Q: How does a binder grip a surface where acidic side chains, which prefer water, surround a few nonpolar ones? That is the problem at this site on the Mcm6 C-terminal winged-helix domain-containing protein from Strongyloidea.

The target is: MIDPSKLKITFEKYKRLADMLVLHMRSDEEGVDEEEYEGVRQDSLIDWYLEMIEGDLESEEDLNIQRTICQRVIRRLVTEDHVLIEMDSDEKNPLLCVHPNYVVTDQ

The starting nanobody is: EVQLVESGGGLVQTGGSLRLSCTASGSISIFLYMGWYRQVPGTQYELVAGITRGGNTKYEDSVKGRFTISRDNAKNTLYLQMNSLKPEDTGMYYCAGIRPREPGISWGQGTQVTVSS

Backbone model:
Amino acid sequence: MIDPSKLKITFEKYKRLADMLVLHMRSDEEGVDEEEYEGVRQDSLIDWYLEMIEGDLESEEDLNIQRTICQRVIRRLVTEDHVLIEMDSDEKNPLLCVHPNYVVTDQ
Amino acid sequence: EVQLVESGGGLVQTGGSLRLSCTASGSISIFLYMGWYRQVPGTQYELVAGITRGGNTKYEDSVKGRFTISRDNAKNTLYLQMNSLKPEDTGMYYCAGIRPREPGISWGQGTQVTVSS
């Protein structure tokens, strides 16, 4: 359905999206008592991101492209960069947390 | 600081079973996520099994159906039941825990598991 060439992003855009996601997850963590925090479901994280960029979306196709990019960024953060930890085996909607040693750096 | 101590490793024949224990010096309820990691000779560390505070579990593909992770909050102990052991399961097994808002991962010293043919 989506043209694969529309899913390519620069490393700089990847880093910005990754930083947005991680900062949001850190804020979500700080919003509850330590022993009550359970992590963030992937779909909830993606929905938050899409809401943040809603004003920039021009069509349903744009929405689908950005959702897919966000999914790919999350997968890379888990599997390649090890910034996020996947805490369960729900392949469609895993439970995520930020690696405790990860620090977001400004660029 | 909560300390983690593993036990239950040893030498076992192919097809055998072991139960690893990880006893904490304090409440394990502080850990968002706990797990067992192993280092197999010639490989990197890998997550074998993990469990969240809420009871969600994750298993590495090669151990699914053979290993079961569980936790007993009353005993402050994390377990790994290892059945149908294979020589490929040989390695040093480490217990680990992650707290929200706390930098670092809490690690145990490790326990050796050796599976002979």

A: It has to cover the nonpolar groups while leaving the charges solvated or paired. All structures and outcomes here are computed predictions, plausible but unconfirmed by measurement. Changes are always in the binder, and numbering runs sequentially along each chain.

Q: What comes of Thr57Arg with Arg101Lys?

A: Predicted affinity is higher, and this mutant becomes the baseline. In CDR2, position 57 keeps its backbone hydrogen bond to target Ser89. In CDR3, lysine loses one of arginine's hydrogen bonds to target Glu29, keeps the bond to Val32, and rests against Glu30 instead of Glu34. Binder Ile105 also gains contact with target Pro100. Neither change can be credited alone.

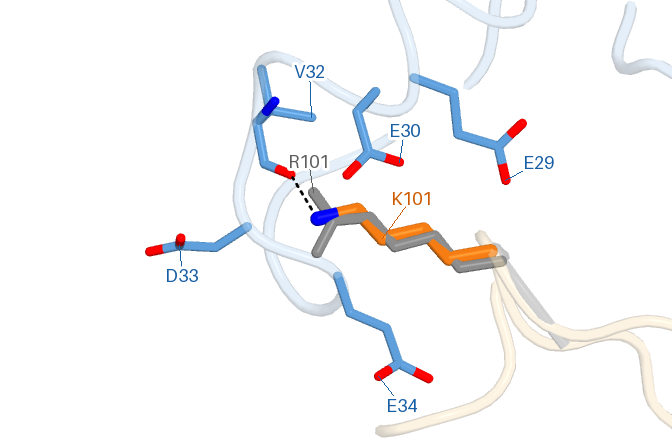
Arg101Lys near target Glu29, Glu30 and Val32, with the old side chain gray, the new orange and target residues blue. Only one of the repeated predictions is pictured each time, with dashes for its possible hydrogen bonds; the text counts only contacts that most of the models share.

Q: And Tyr33Phe with Arg99Lys?

A: Predicted affinity is about the same, so the baseline stays. Either ring at CDR1 position 33 lies against target Met87. In CDR3, Lys99 loses arginine's salt bridge to target Glu34, which now touches binder Lys101 and sits near the like charge of binder Glu102.

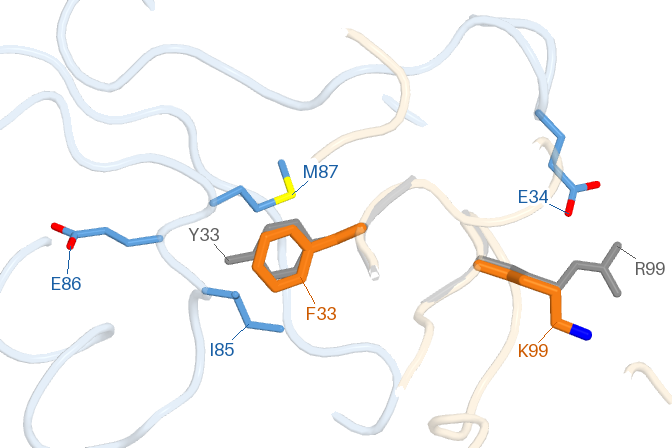
Tyr33Phe and Arg99Lys with target Glu34 and Met87.

Q: How about Ile30Val and Pro103His?

A: This mutant has lower predicted affinity. CDR1 position 30 only grazes target Glu34 either way. In CDR3, proline brushes target Pro100 and Asn101, and histidine just Pro100. Such faint contacts do not explain the loss.

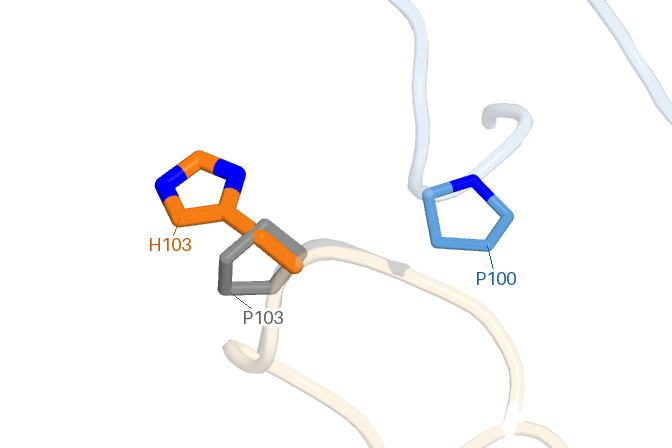
Pro103His beside target Pro100.

Q: What do Leu32Glu and Arg57Trp do?

A: Predicted affinity is much lower, with no reliable placement on the target. Leu32, in CDR1, normally nestles among target Tyr37, Glu38, Met87 and Cys97. A carboxylate probably suits that partly nonpolar, partly acidic patch poorly, though the tryptophan may contribute.

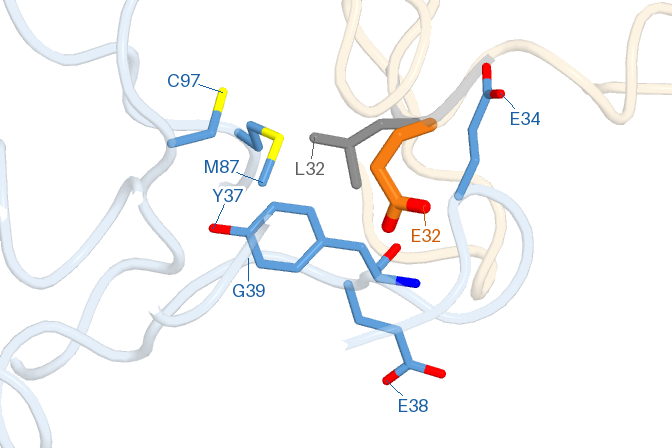
Leu32Glu laid onto the earlier design's pose, near target Tyr37, Glu38 and Met87.

Q: Thr52Leu with Pro103Trp?

A: The pair gives far lower predicted affinity and no dependable complex. In the baseline, CDR2's Thr52 sits against target Met87, while binder Pro103 hardly reaches the target. Either larger side chain might crowd the interface.

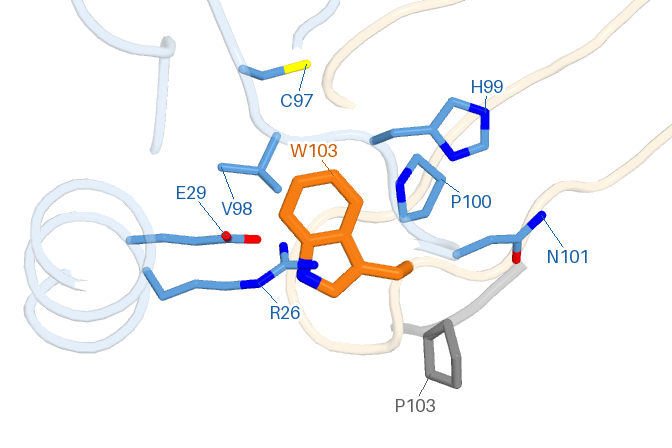
Pro103Trp overlaid on the earlier design's pose, near target Glu29, Pro100 and Asn101.

Q: What about Leu32Lys and Lys58Arg?

A: Predicted affinity is much lower, and the new contacts are uncertain. CDR2's Lys58 forms a salt bridge with target Glu86, which arginine could in principle preserve. Putting a charge in leucine's largely nonpolar seat seems the likelier cause.

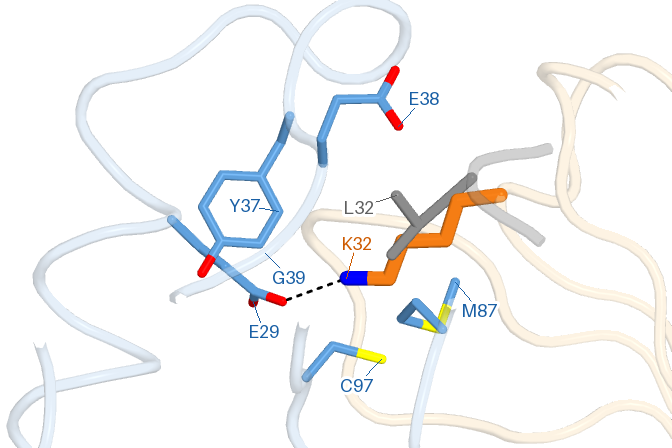
Leu32Lys with target Tyr37, Glu38, Met87 and Cys97.

Q: How does Tyr33Glu with Ile98Leu fare?

A: Its predicted affinity is far lower, and no convincing arrangement emerges. The baseline sets Tyr33 against target Met87 and CDR3's Ile98 against target Pro100. Trading a ring for an acid on this acidic surface may be costly, but the changes are not separated.

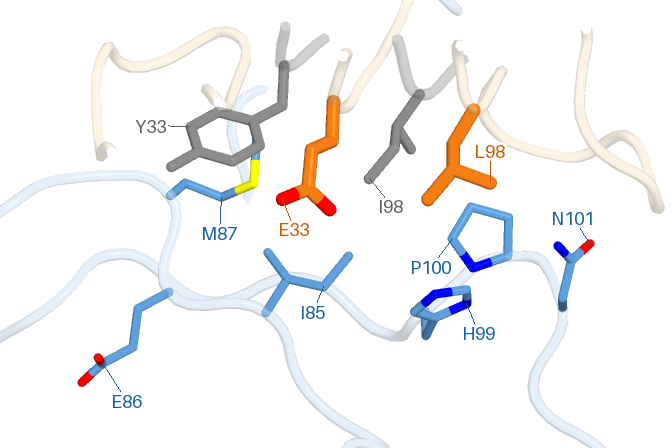
Ile98Leu and Tyr33Glu with target Glu86, Met87 and Pro100.

Q: And Glu102Arg alone?

A: Predicted affinity is higher, making this the baseline. The CDR3 glutamate merely skims target Pro100, whereas arginine forms a salt bridge with target Glu34. Reversing the charge plausibly turns repulsion into attraction.

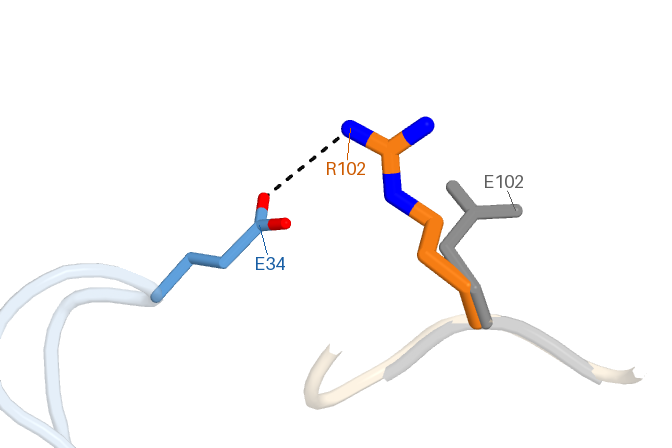
Glu102Arg beside target Glu34.

Q: What happens with Thr52Phe and Gly104Ile?

A: Much lower predicted affinity results, without a trustworthy binding geometry. Phenylalanine may be too bulky for threonine's place against target Met87. CDR3's Gly104 hydrogen-bonds through its backbone to target Asn101, and a branched residue could disturb that shape.

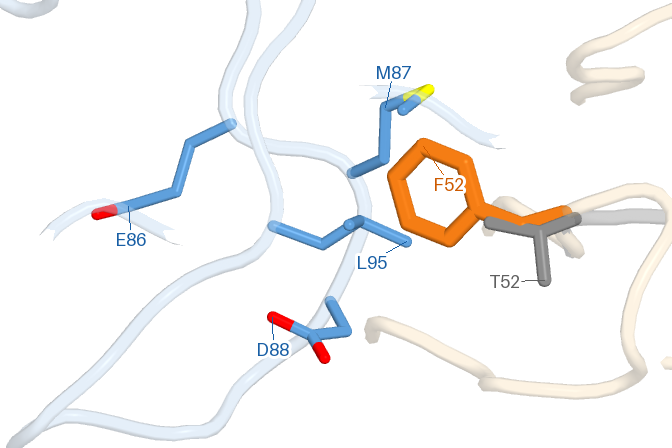
Thr52Phe placed on the earlier design's pose, near target Met87, Asp88 and Leu95.

Q: Gly104Pro together with Ile105Ser?

A: Predicted affinity is far lower. Proline, which lacks a backbone NH, touches target Asn101 without glycine's hydrogen bond, and serine gives up isoleucine's contact with target Pro100. Binder Lys101 gains a salt bridge to target Glu30 but loses its hydrogen bonds to Glu29 and Val32, suggesting that the loop shifts.

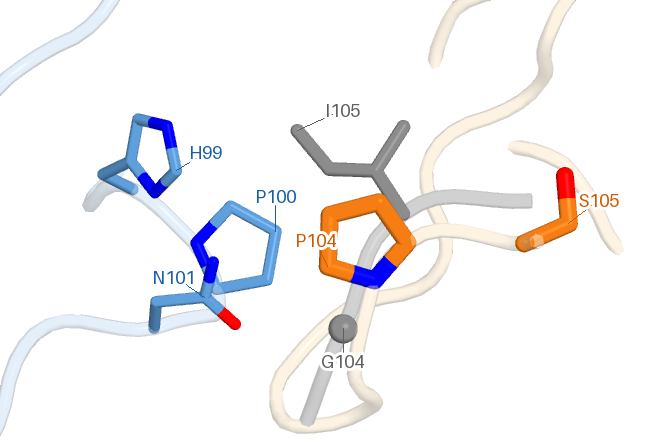
Gly104Pro and Ile105Ser with target Pro100 and Asn101.

Q: What of Lys101Arg and Ile105Leu?

A: This mutant is much lower in predicted affinity and cannot be placed with confidence. The baseline's Lys101 engages target Glu29, Glu30 and Val32, and its Ile105 meets target Pro100. Both changes are conservative, and the starting design accommodates Arg101, so the contacts offer no clear explanation.

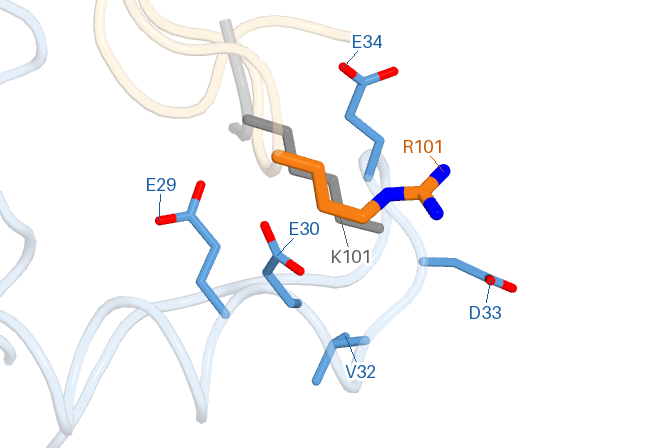
Lys101Arg near target Glu29, Glu30 and Val32.

Q: And Leu32Val with Arg99Tyr?

A: Predicted affinity is again far lower, with the binding mode unresolved. Valine may be too short to fill leucine's place by target Tyr37 and Met87, and tyrosine cannot reproduce arginine's salt bridge to target Glu34. Either could matter.

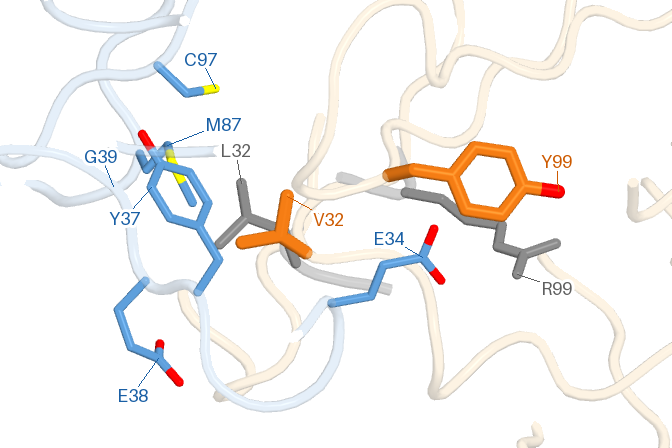
Leu32Val and Arg99Tyr with target Glu34, Tyr37 and Met87.

Q: How do Leu32Phe and Tyr33Met compare?

A: They leave predicted affinity much lower. Phe32 keeps leucine's contacts with target Tyr37, Met87 and Cys97 but loses Glu38, while binder Met33 still meets target Met87. With so much retained, shape may matter beyond nonpolar character.

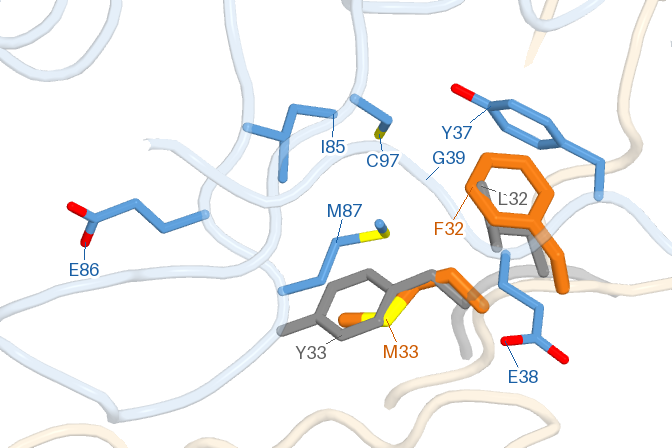
Leu32Phe and Tyr33Met with target Tyr37, Glu38, Met87 and Cys97.

Q: What about Arg57Tyr and Ile98Tyr?

A: Predicted affinity is far lower. Tyr57 keeps the backbone pairing with target Ser89 and adds a hydrogen bond there. Binder Tyr98 retains target Pro100 and bonds to Glu29, while binder Lys58 loses contact with target Met87. Added hydrogen bonds evidently guarantee nothing, and the size of the drop is unexplained.

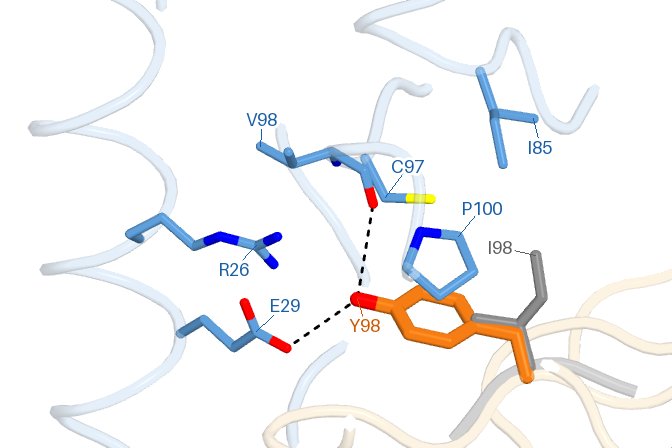
Ile98Tyr with target Glu29, Ile85, Cys97 and Pro100.

Q: Ile30Leu with Tyr33His?

A: Here predicted affinity is lower. Position 30 remains marginal beside target Glu34, and histidine still touches target Met87, but binder Arg57 loses its backbone bond to target Ser89. The smaller, more polar ring may cover the methionine less well.

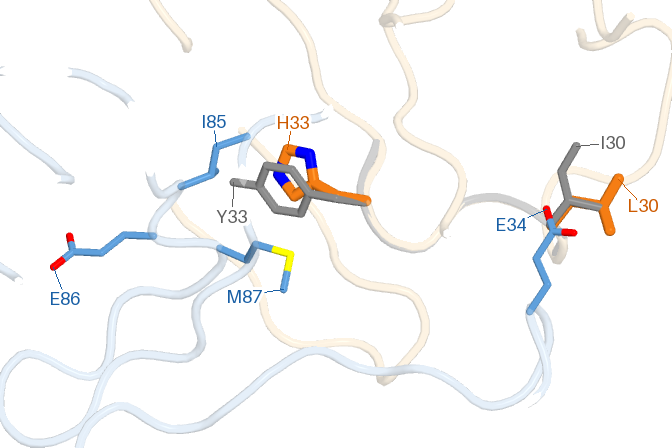
Tyr33His and Ile30Leu with target Glu34 and Met87.

Q: What do Lys58Arg and Ile98Phe give?

A: Higher predicted affinity, and both enter the baseline. Arg58 keeps the salt bridge to target Glu86, leaves Met87 and hydrogen-bonds to the backbone of Asp88. Binder Phe98 reaches target Ile85 and Cys97 as well as Pro100, plausibly covering that nonpolar patch more fully than isoleucine. Binder Tyr33 gains a bond to target Met87's backbone, while binder Arg53 loses one to target Glu35's. The credit belongs to the pair.

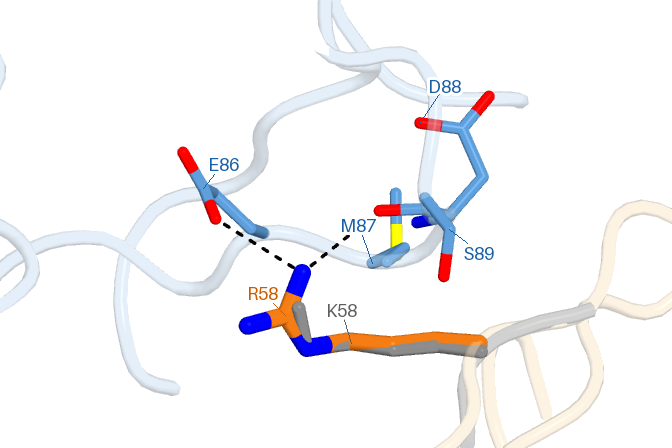
Lys58Arg with target Glu86, Met87 and Asp88.

Q: And Arg57Thr with Phe98Met?

A: Predicted affinity is lower. The backbone bond to target Ser89 persists, methionine touches the same target residues as phenylalanine, and binder Arg53 regains its bond to target Glu35. The contacts do not account for the decline; a rigid ring or arginine's positive charge may be missed.

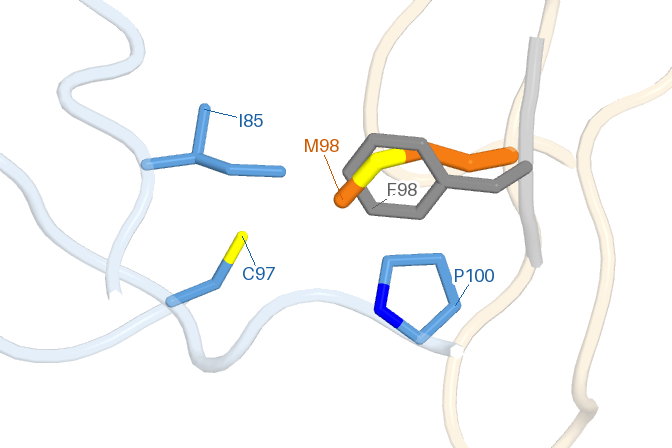
Phe98Met with target Ile85, Cys97 and Pro100.

Q: What does Tyr33Phe do by itself?

A: Predicted affinity is essentially unchanged, and the baseline keeps tyrosine. Phenylalanine still covers target Met87 but loses the bond to its backbone, while binder Arg58 moves a hydrogen bond from target Asp88's backbone to Glu86's. The hydroxyl appears dispensable.

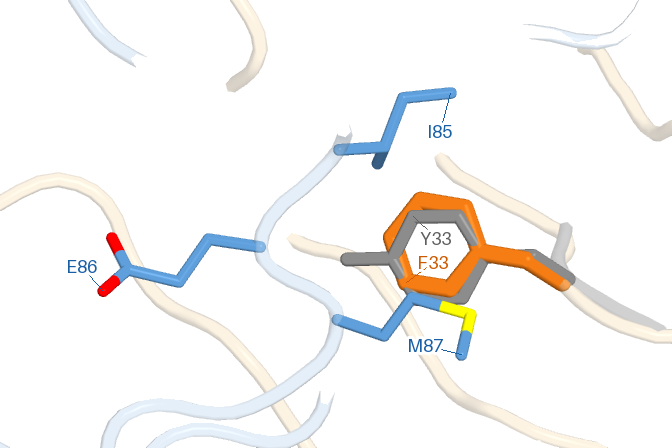
Tyr33Phe with target Ile85, Glu86 and Met87.

Q: Which design comes out best overall?

A: The one carrying Thr57Arg, Lys58Arg, Ile98Phe, Arg101Lys and Glu102Arg. Its predicted affinity is much higher than the starting design's, and its interface is confidently modelled.

Its sequence is: EVQLVESGGGLVQTGGSLRLSCTASGSISIFLYMGWYRQVPGTQYELVAGITRGGNRRYEDSVKGRFTISRDNAKNTLYLQMNSLKPEDTGMYYCAGFRPKRPGISWGQGTQVTVSS

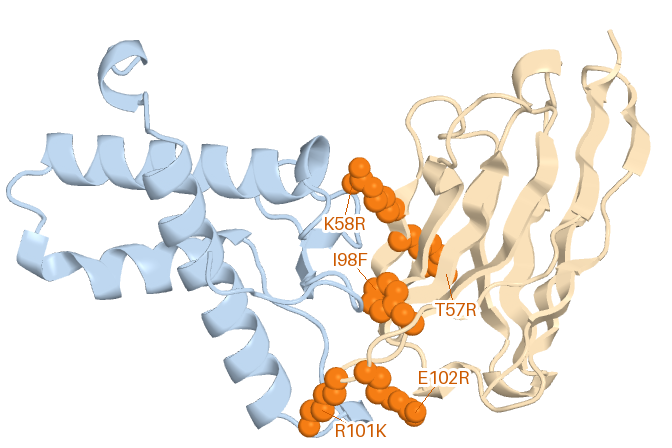
The whole final complex, with the target pale blue, the binder pale orange and side chains that differ from the start as orange spheres.

Q: So what does this target want from a binder?

A: The predictions favor a closely fitted nonpolar center: binder Leu32, Thr52 and tyrosine or phenylalanine at 33 around target Met87, with binder Phe98 and Ile105 against target Pro100. Around it they favor positive side chains: binder Arg58 for target Glu86, binder Arg99 and Arg102 for target Glu34, and binder Lys101 beside target Glu29 and Glu30. Backbone hydrogen bonds from binder positions 57 and 104 complete the interface.

They disfavor charging or resizing binder Leu32, enlarging Thr52, replacing Gly104, and putting acidic or other non-aromatic residues at 33. Those warnings all come from paired changes, so each is an inference.